Researcher: Which surface of the target, a putative PIN family toxin from unclassified Betaproteobacteria, does this minibinder cover?

The target is: MSPPVPRAVVLDTNVVLDLVVFRDPGAEPVAHAIRSGAAVPVTSQACVDELRRVLAYPRLKLDVQAQSAALERFMALATLYGAPALTAPAELPLCADTDDQKFLQLAWHSNAHCLVTKDKALLRLARAVARLGRFAVLSPETFDGHFQAP

The starting binder is: DRAEERLSEEEEALAEAIAAGPDSGGYVAFSLAFRARMRGDQEALLELNARFNRLQLRDPELADRIMRELARKFLDGELDVEAFRRIIDAMLQ

Backbone model:
Amino acid sequence: MSPPVPRAVVLDTNVVLDLVVFRDPGAEPVAHAIRSGAAVPVTSQACVDELRRVLAYPRLKLDVQAQSAALERFMALATLYGAPALTAPAELPLCADTDDQKFLQLAWHSNAHCLVTKDKALLRLARAVARLGRFAVLSPETFDGHFQAP
Amino acid sequence: DRAEERLSEEEEALAEAIAAGPDSGGYVAFSLAFRARMRGDQEALLELNARFNRLQLRDPELADRIMRELARKFLDGELDVEAFRRIIDAMLQ
Repeated sequence: MSPPVPRAVVLDTNVVLDLVVFRDPGAEPVAHAIRSGAAVPVTSQACVDELRRVLAYPRLKLDVQAQSAALERFMALATLYGAPALTAPAELPLCADTDDQKFLQLAWHSNAHCLVTKDKALLRLARAVARLGRFAVLSPETFDGHFQAP
Repeated sequence: DRAEERLSEEEEALAEAIAAGPDSGGYVAFSLAFRARMRGDQEALLELNARFNRLQLRDPELADRIMRELARKFLDGELDVEAFRRIIDAMLQ
């Protein structure tokens, strides 16, 4: 019997930073799921472009080598969803932060199990997204309880 | 019962997703299945995955052709980490 197939997860940029730059203890349930092979991050060109820009923000105080290493750590973990542009299904709610809509669209089109985010604008949509029956919007704090459910 | 069926339900779903077209739905499904099989080779898998993701961003048409070959070898039971490495190395020459 083949082992169970891992579940796809979409991570917003701040959760990715918690995993590959900060090693934030709050992200450990997500990090553990990835290390164990239970979860696979899915990303897109647009999400990688945002990560690259954010890694270069002066306030992060990362030199070019550290920026490159963080990006490479994420690229090693993730599966790239290959479609260059994603349509916005009418069913998806609109996020107040328009820069975050790409994470919802990616989770929808990639058939992700969940979107993990620290962003309040995305988290406010969790109930509306759950009613669609396709994926959940979770914080790192709520990830483990939901991800382990059948 | 039909003796010709050798695939698990998951492998049959994967074959259908790949056959449906070049979109990344099949790519994600294949990646999930391959990672499940290769769980014990994480370091090598991570290195190869990073190289493939860089190719996919640079030349998505070539990456699609390679992904289909990887998926076919996987379904035939011929894909392991070494085969993946050989294919990746060949495309970067």

Modeller: Its second and third helices cover a largely nonpolar patch: the target's Pro6, strand residues Ala8, Val40 and Val42, and a helix end and loop spanning Met75 to Leu80. All structures and outcomes here are computed predictions, not laboratory measurements.

Researcher: The first design combines Ala36Ile and Ala50Glu. These binder alanines rest against the target's Pro6 and Ala76, respectively. What happens?

Modeller: The pair is predicted to be very harmful, and the model finds no reliable placement for the binder. Larger side chains may not fit these close contacts, though either change could be responsible.

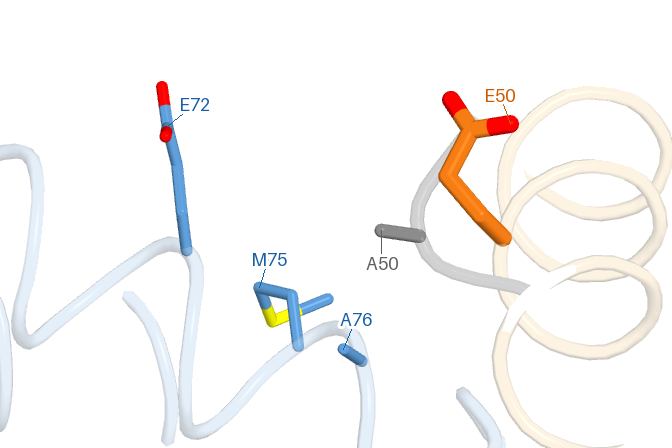
Ala50Glu near the target's Glu72, Met75 and Ala76, with the old side chain gray, the new one orange and target residues blue. Dashes in these pictures mark polar contacts in a single prediction; some don't hold up in repeat predictions, and the text doesn't count them.

Researcher: What about Ser31Asn, Ile87Val and Leu92Glu? The binder's Ser31 touches and hydrogen-bonds to the target's Thr79; the others, in the fifth helix, have no lasting target contact.

Modeller: They are predicted to be harmless, with no gain to carry forward. Asn31 keeps both interactions with Thr79, so another small polar residue seems to serve.

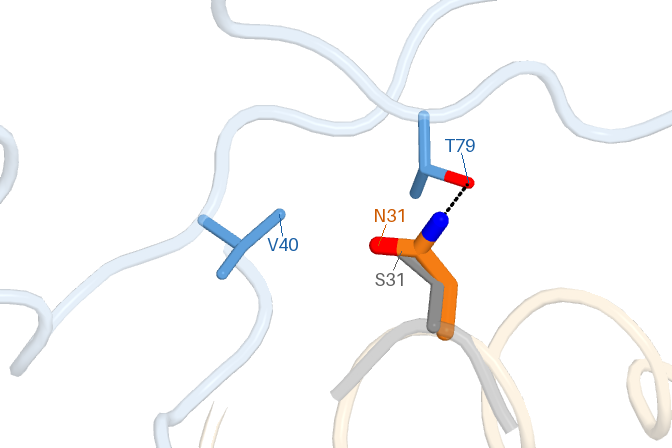
Ser31Asn with the target's Val40 and Thr79.

Researcher: And Val28Asp, where the binder's second helix meets the target's Val42?

Modeller: By the model, this design is far less likely to bind, and its position becomes uncertain. Burying a carboxylate against a nonpolar strand probably costs hydration with nothing in return.

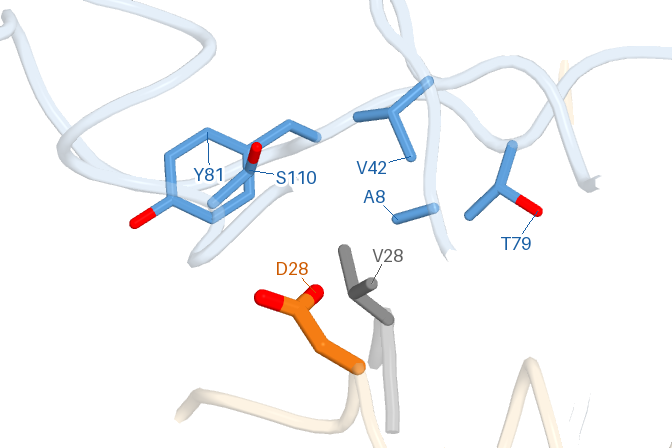
Val28Asp with the target's Ala8, Val42, Thr79, Tyr81 and Ser110.

Researcher: Next come Ala33Leu, in the second helix, and Leu92Glu. Neither original residue holds a steady target contact.

Modeller: This design is more likely to bind, by the model, and becomes the current lead with both changes. Leu33 reaches the target's Val5, while Glu92 makes no stable contact and the binder's Ala36 leaves Pro6. The new nonpolar contact may explain the gain, but neither change appears alone.

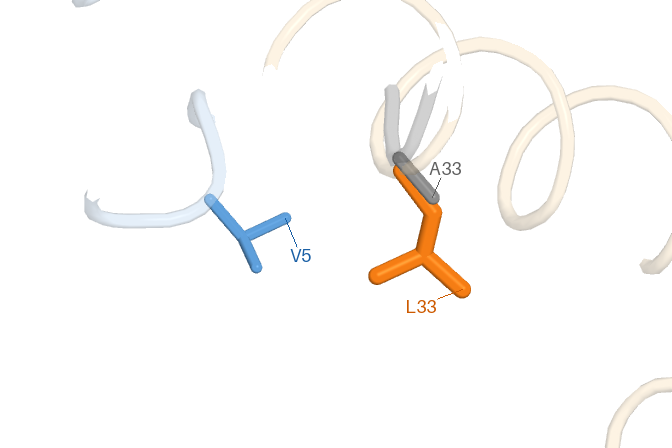
Ala33Leu with the target's Val5.

Researcher: How does Phe34Tyr fare? That second-helix ring has no regular contact with the target.

Modeller: It is predicted to be harmless, and the current lead stands. The tyrosine also stays clear, so its hydroxyl apparently gains no target partner.

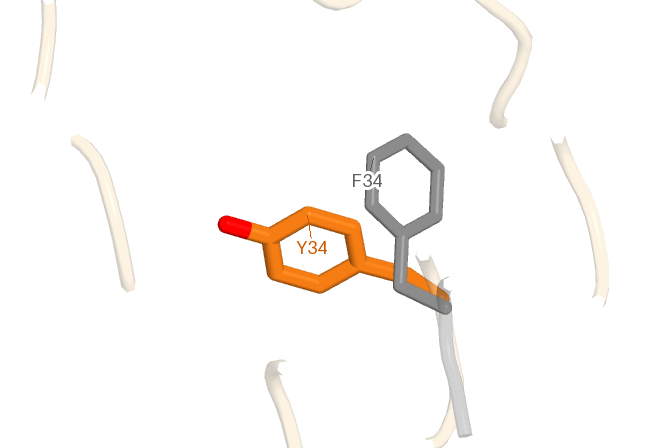
Phe34Tyr, with no target residue near enough to draw.

Researcher: Asn49Leu replaces a third-helix residue that hydrogen-bonds to the target's backbone at Met75, Ala76 and Ala78. What follows?

Modeller: The model makes this design less likely to bind. Leu49 only grazes Met75 and Ala76. Helix ends expose backbone groups that need polar partners, and leucine, though similar in size, probably leaves them unsatisfied.

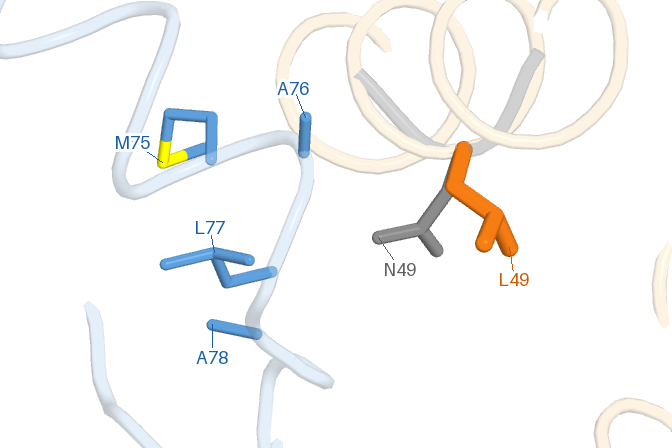
Asn49Leu with the target's Met75, Ala76, Leu77 and Ala78.

Researcher: Consider Arg2Lys, Arg35His and Leu46Ile. The binder's Arg2 has no steady target contact. Its Arg35 lies against Val40 and hydrogen-bonds to Thr79 and the backbone of Leu77 and Ala78, while its Leu46 touches Ala76 and Leu77.

Modeller: Together they are predicted to be very harmful. His35 keeps Val40 but loses the hydrogen bonds, and Ile46 retains only Ala76. Histidine's shorter reach is a plausible cause, although the changes cannot be separated.

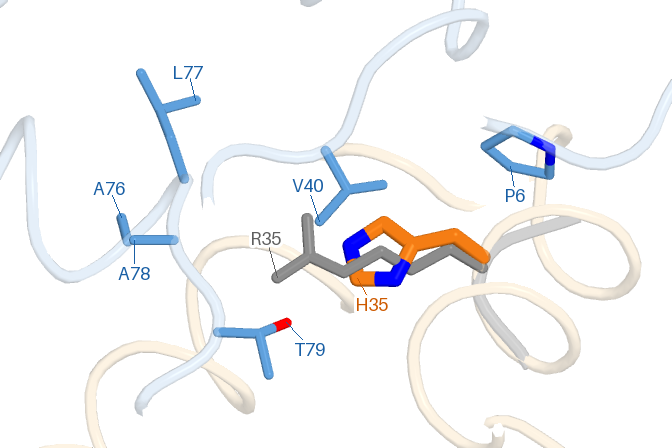
Arg35His with the target's Val40, Leu77, Ala78 and Thr79.

Researcher: What of Leu32Phe, Arg35Asn and Arg39Trp? Besides those Arg35 contacts, the binder's Leu32 sits against Pro6, Ala8 and Val40, and its loop residue Arg39 hydrogen-bonds to the backbone of Pro4 and Gly37.

Modeller: Binding is much less likely, by the model. Phe32 keeps leucine's partners and adds the target's Arg7, but Asn35 and Trp39 make no lasting contact. The binder's Asn49 also loses its bond to Met75. Lost backbone hydrogen bonds probably matter, though no single change can be blamed.

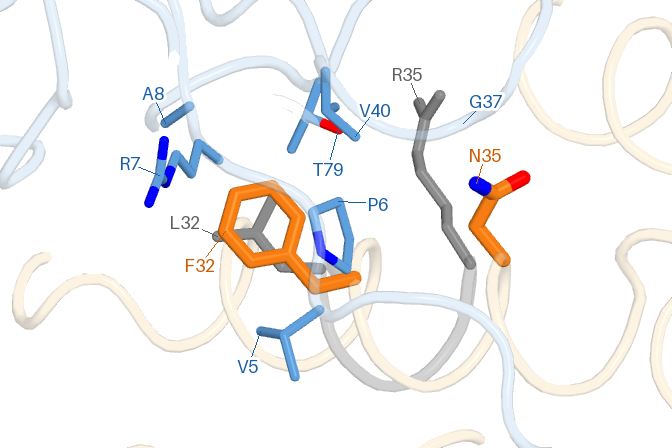
Leu32Phe and Arg35Asn with the target's Pro6, Arg7, Ala8, Val40 and Thr79.

Researcher: Ser24Pro changes a binder loop residue that just brushes the target's Tyr81. Does it matter?

Modeller: The prediction is that it is harmless, so the current lead stays. Pro24 nestles against Tyr81 and Ala83, but that extra contact seems insufficient by itself.

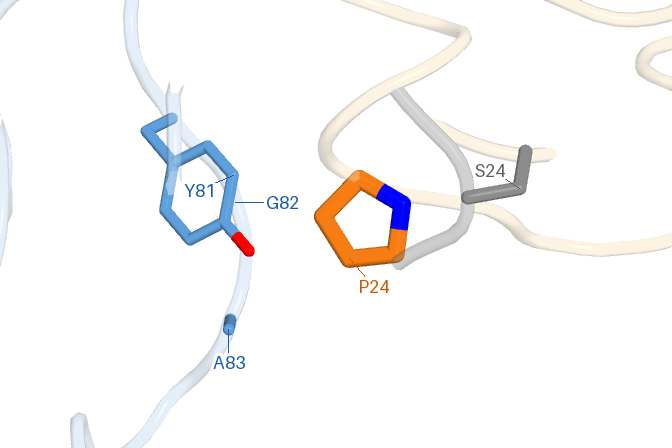
Ser24Pro with the target's Tyr81, Gly82 and Ala83, the old binder laid onto the new pose.

Researcher: Suppose Ser24Pro comes with Gln42Arg and Leu45Phe in the third helix. The binder's Ser24 skims Tyr81, its Gln42 grazes the target's Arg35, and its Leu45 has no steady target contact.

Modeller: That combination is predicted to be helpful, and all three enter the current lead. Pro24 again meets Tyr81 and Ala83, Arg42 lies against the target's Arg35, and Phe45 stays off the target. Since proline alone is neutral, the gain presumably needs at least one of the other changes. Contact between like charges offers no obvious explanation.

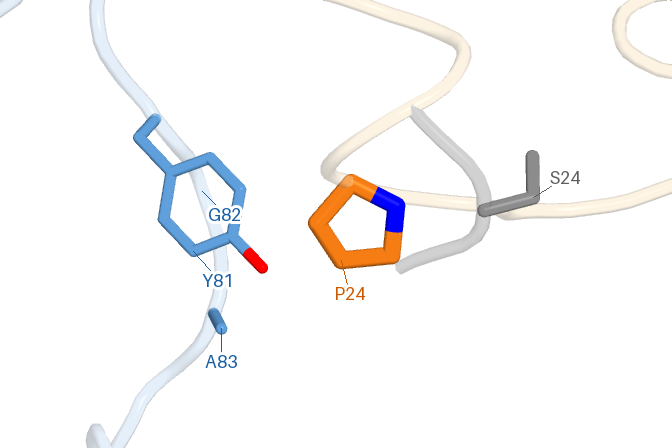
Ser24Pro with the target's Tyr81, Gly82 and Ala83, the old binder superimposed on the new pose.

Researcher: What does Phe34Tyr do in this background, where the phenylalanine still has no stable target contact?

Modeller: Here it makes the design more likely to bind, by the model, and joins the current lead. Tyr34 remains off the target. The binder's Pro24 loses Tyr81, and its Arg35 and Arg39 lose hydrogen bonds to Thr79 and Pro4, respectively. The contacts do not explain the gain, and the earlier neutral result suggests it depends on context.

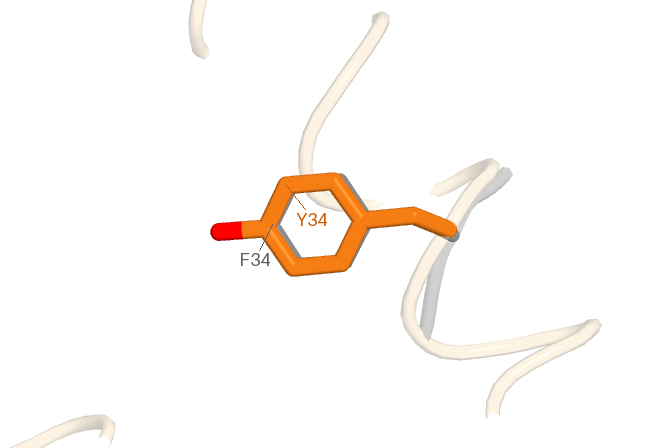
Phe34Tyr, with no target residue close enough to show.

Researcher: And Asp1Arg, at the binder's amino terminus, which holds no steady contact with the target?

Modeller: Reversing that charge is predicted to be harmless, and the change is not kept. Arg1 finds no lasting partner either, probably remaining in solvent.

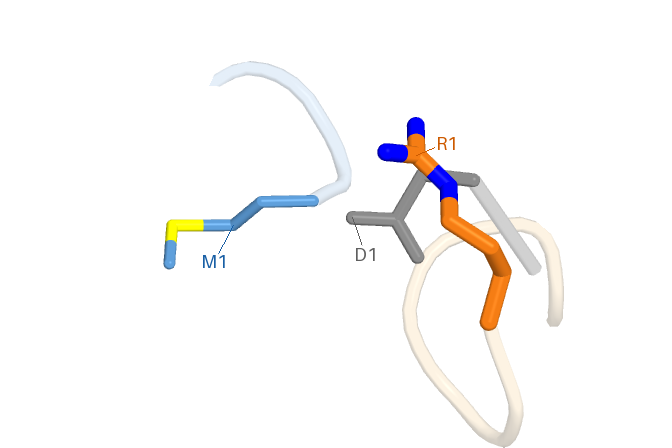
Asp1Arg with the target's Met1, the old binder laid onto the new pose.

Researcher: Leu32Pro replaces the second-helix leucine lying against the target's Pro6, Ala8 and Val40. What is the result?

Modeller: The model predicts a very harmful effect. Pro32 still touches Pro6 and Val40 but loses Ala8. Proline is shorter and cannot donate a backbone hydrogen bond, so it probably both underfills this patch and strains the helix.

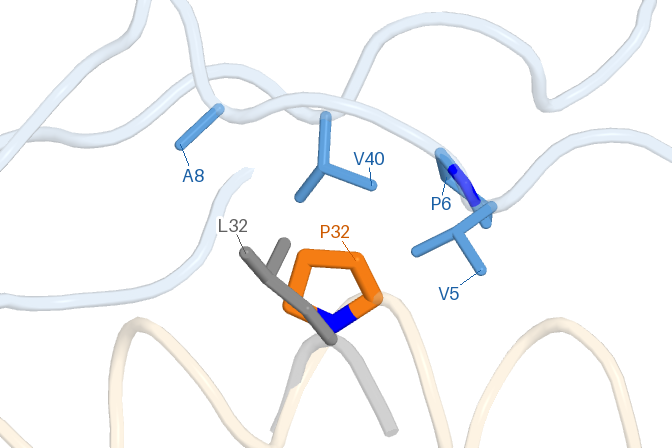
Leu32Pro with the target's Val5, Pro6, Ala8 and Val40.

Researcher: How about Asn53Phe? This third-helix asparagine touches the target's Met75 and hydrogen-bonds to the backbone of Met75 and Ala78.

Modeller: The design is about as likely to bind, by the model, and the current lead remains. Phe53 gives up those hydrogen bonds but contacts the target's Thr43, Val48, Met75, Ala78 and Leu80. Broader nonpolar packing may repay the loss, something leucine apparently cannot manage at binder position 49.

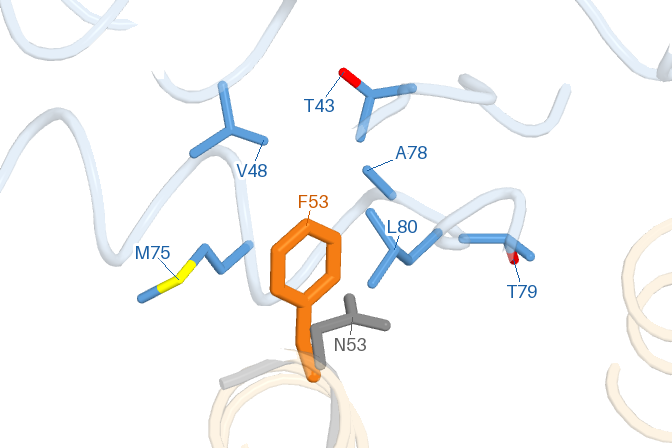
Asn53Phe with the target's Thr43, Val48, Met75, Ala78 and Leu80.

Researcher: What about Asp1Phe, again at the terminal residue without a regular target partner?

Modeller: This change is predicted to be harmless and is not carried forward. Phe1 forms no stable contact, suggesting that this position is indifferent to both charge and bulk.

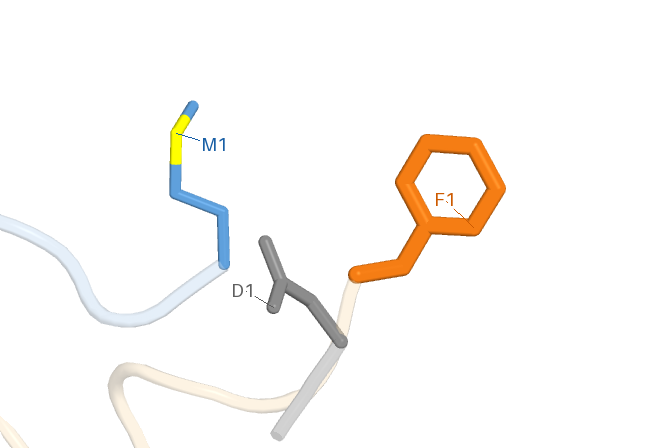
Asp1Phe with the target's Met1.

Researcher: Which design is best overall?

Modeller: The one carrying Ser24Pro, Ala33Leu, Phe34Tyr, Gln42Arg, Leu45Phe and Leu92Glu. By the model, it is far more likely to bind than the start, with a confidently predicted interface.

Its sequence is: DRAEERLSEEEEALAEAIAAGPDPGGYVAFSLLYRARMRGDREAFLELNARFNRLQLRDPELADRIMRELARKFLDGELDVEAFRRIIDAMEQ

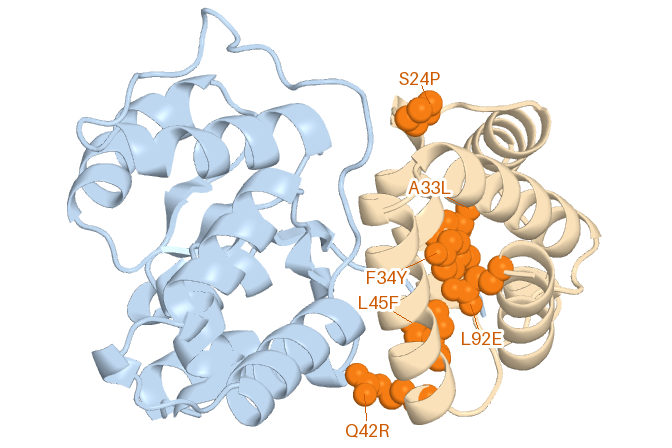
The final complex, with the target pale blue, the binder pale orange and side chains differing from the start as orange spheres.

Researcher: So what does this target want from a binder?

Modeller: The predictions favor nonpolar side chains at binder positions 28 and 32, covering the target's Val42 and its Pro6, Ala8 and Val40. They favor hydrogen-bond donors facing the target's backbone from Met75 to Ala78, notably the binder's Asn49 and probably its long Arg35. Binder position 31 accepts serine or asparagine beside Thr79, and position 53 accepts asparagine or phenylalanine. The binder's Leu46, Leu57 and salt bridge from Arg54 to the target's Glu72 complete the modelled interface, though their individual importance is unknown.

The gains come from changes around this core and may depend on one another. Within the core, the predictions argue against aspartate at 28, proline at 32 and leucine at 49 and, less certainly, against shortening the binder's Arg35 or enlarging Ala36 and Ala50 together.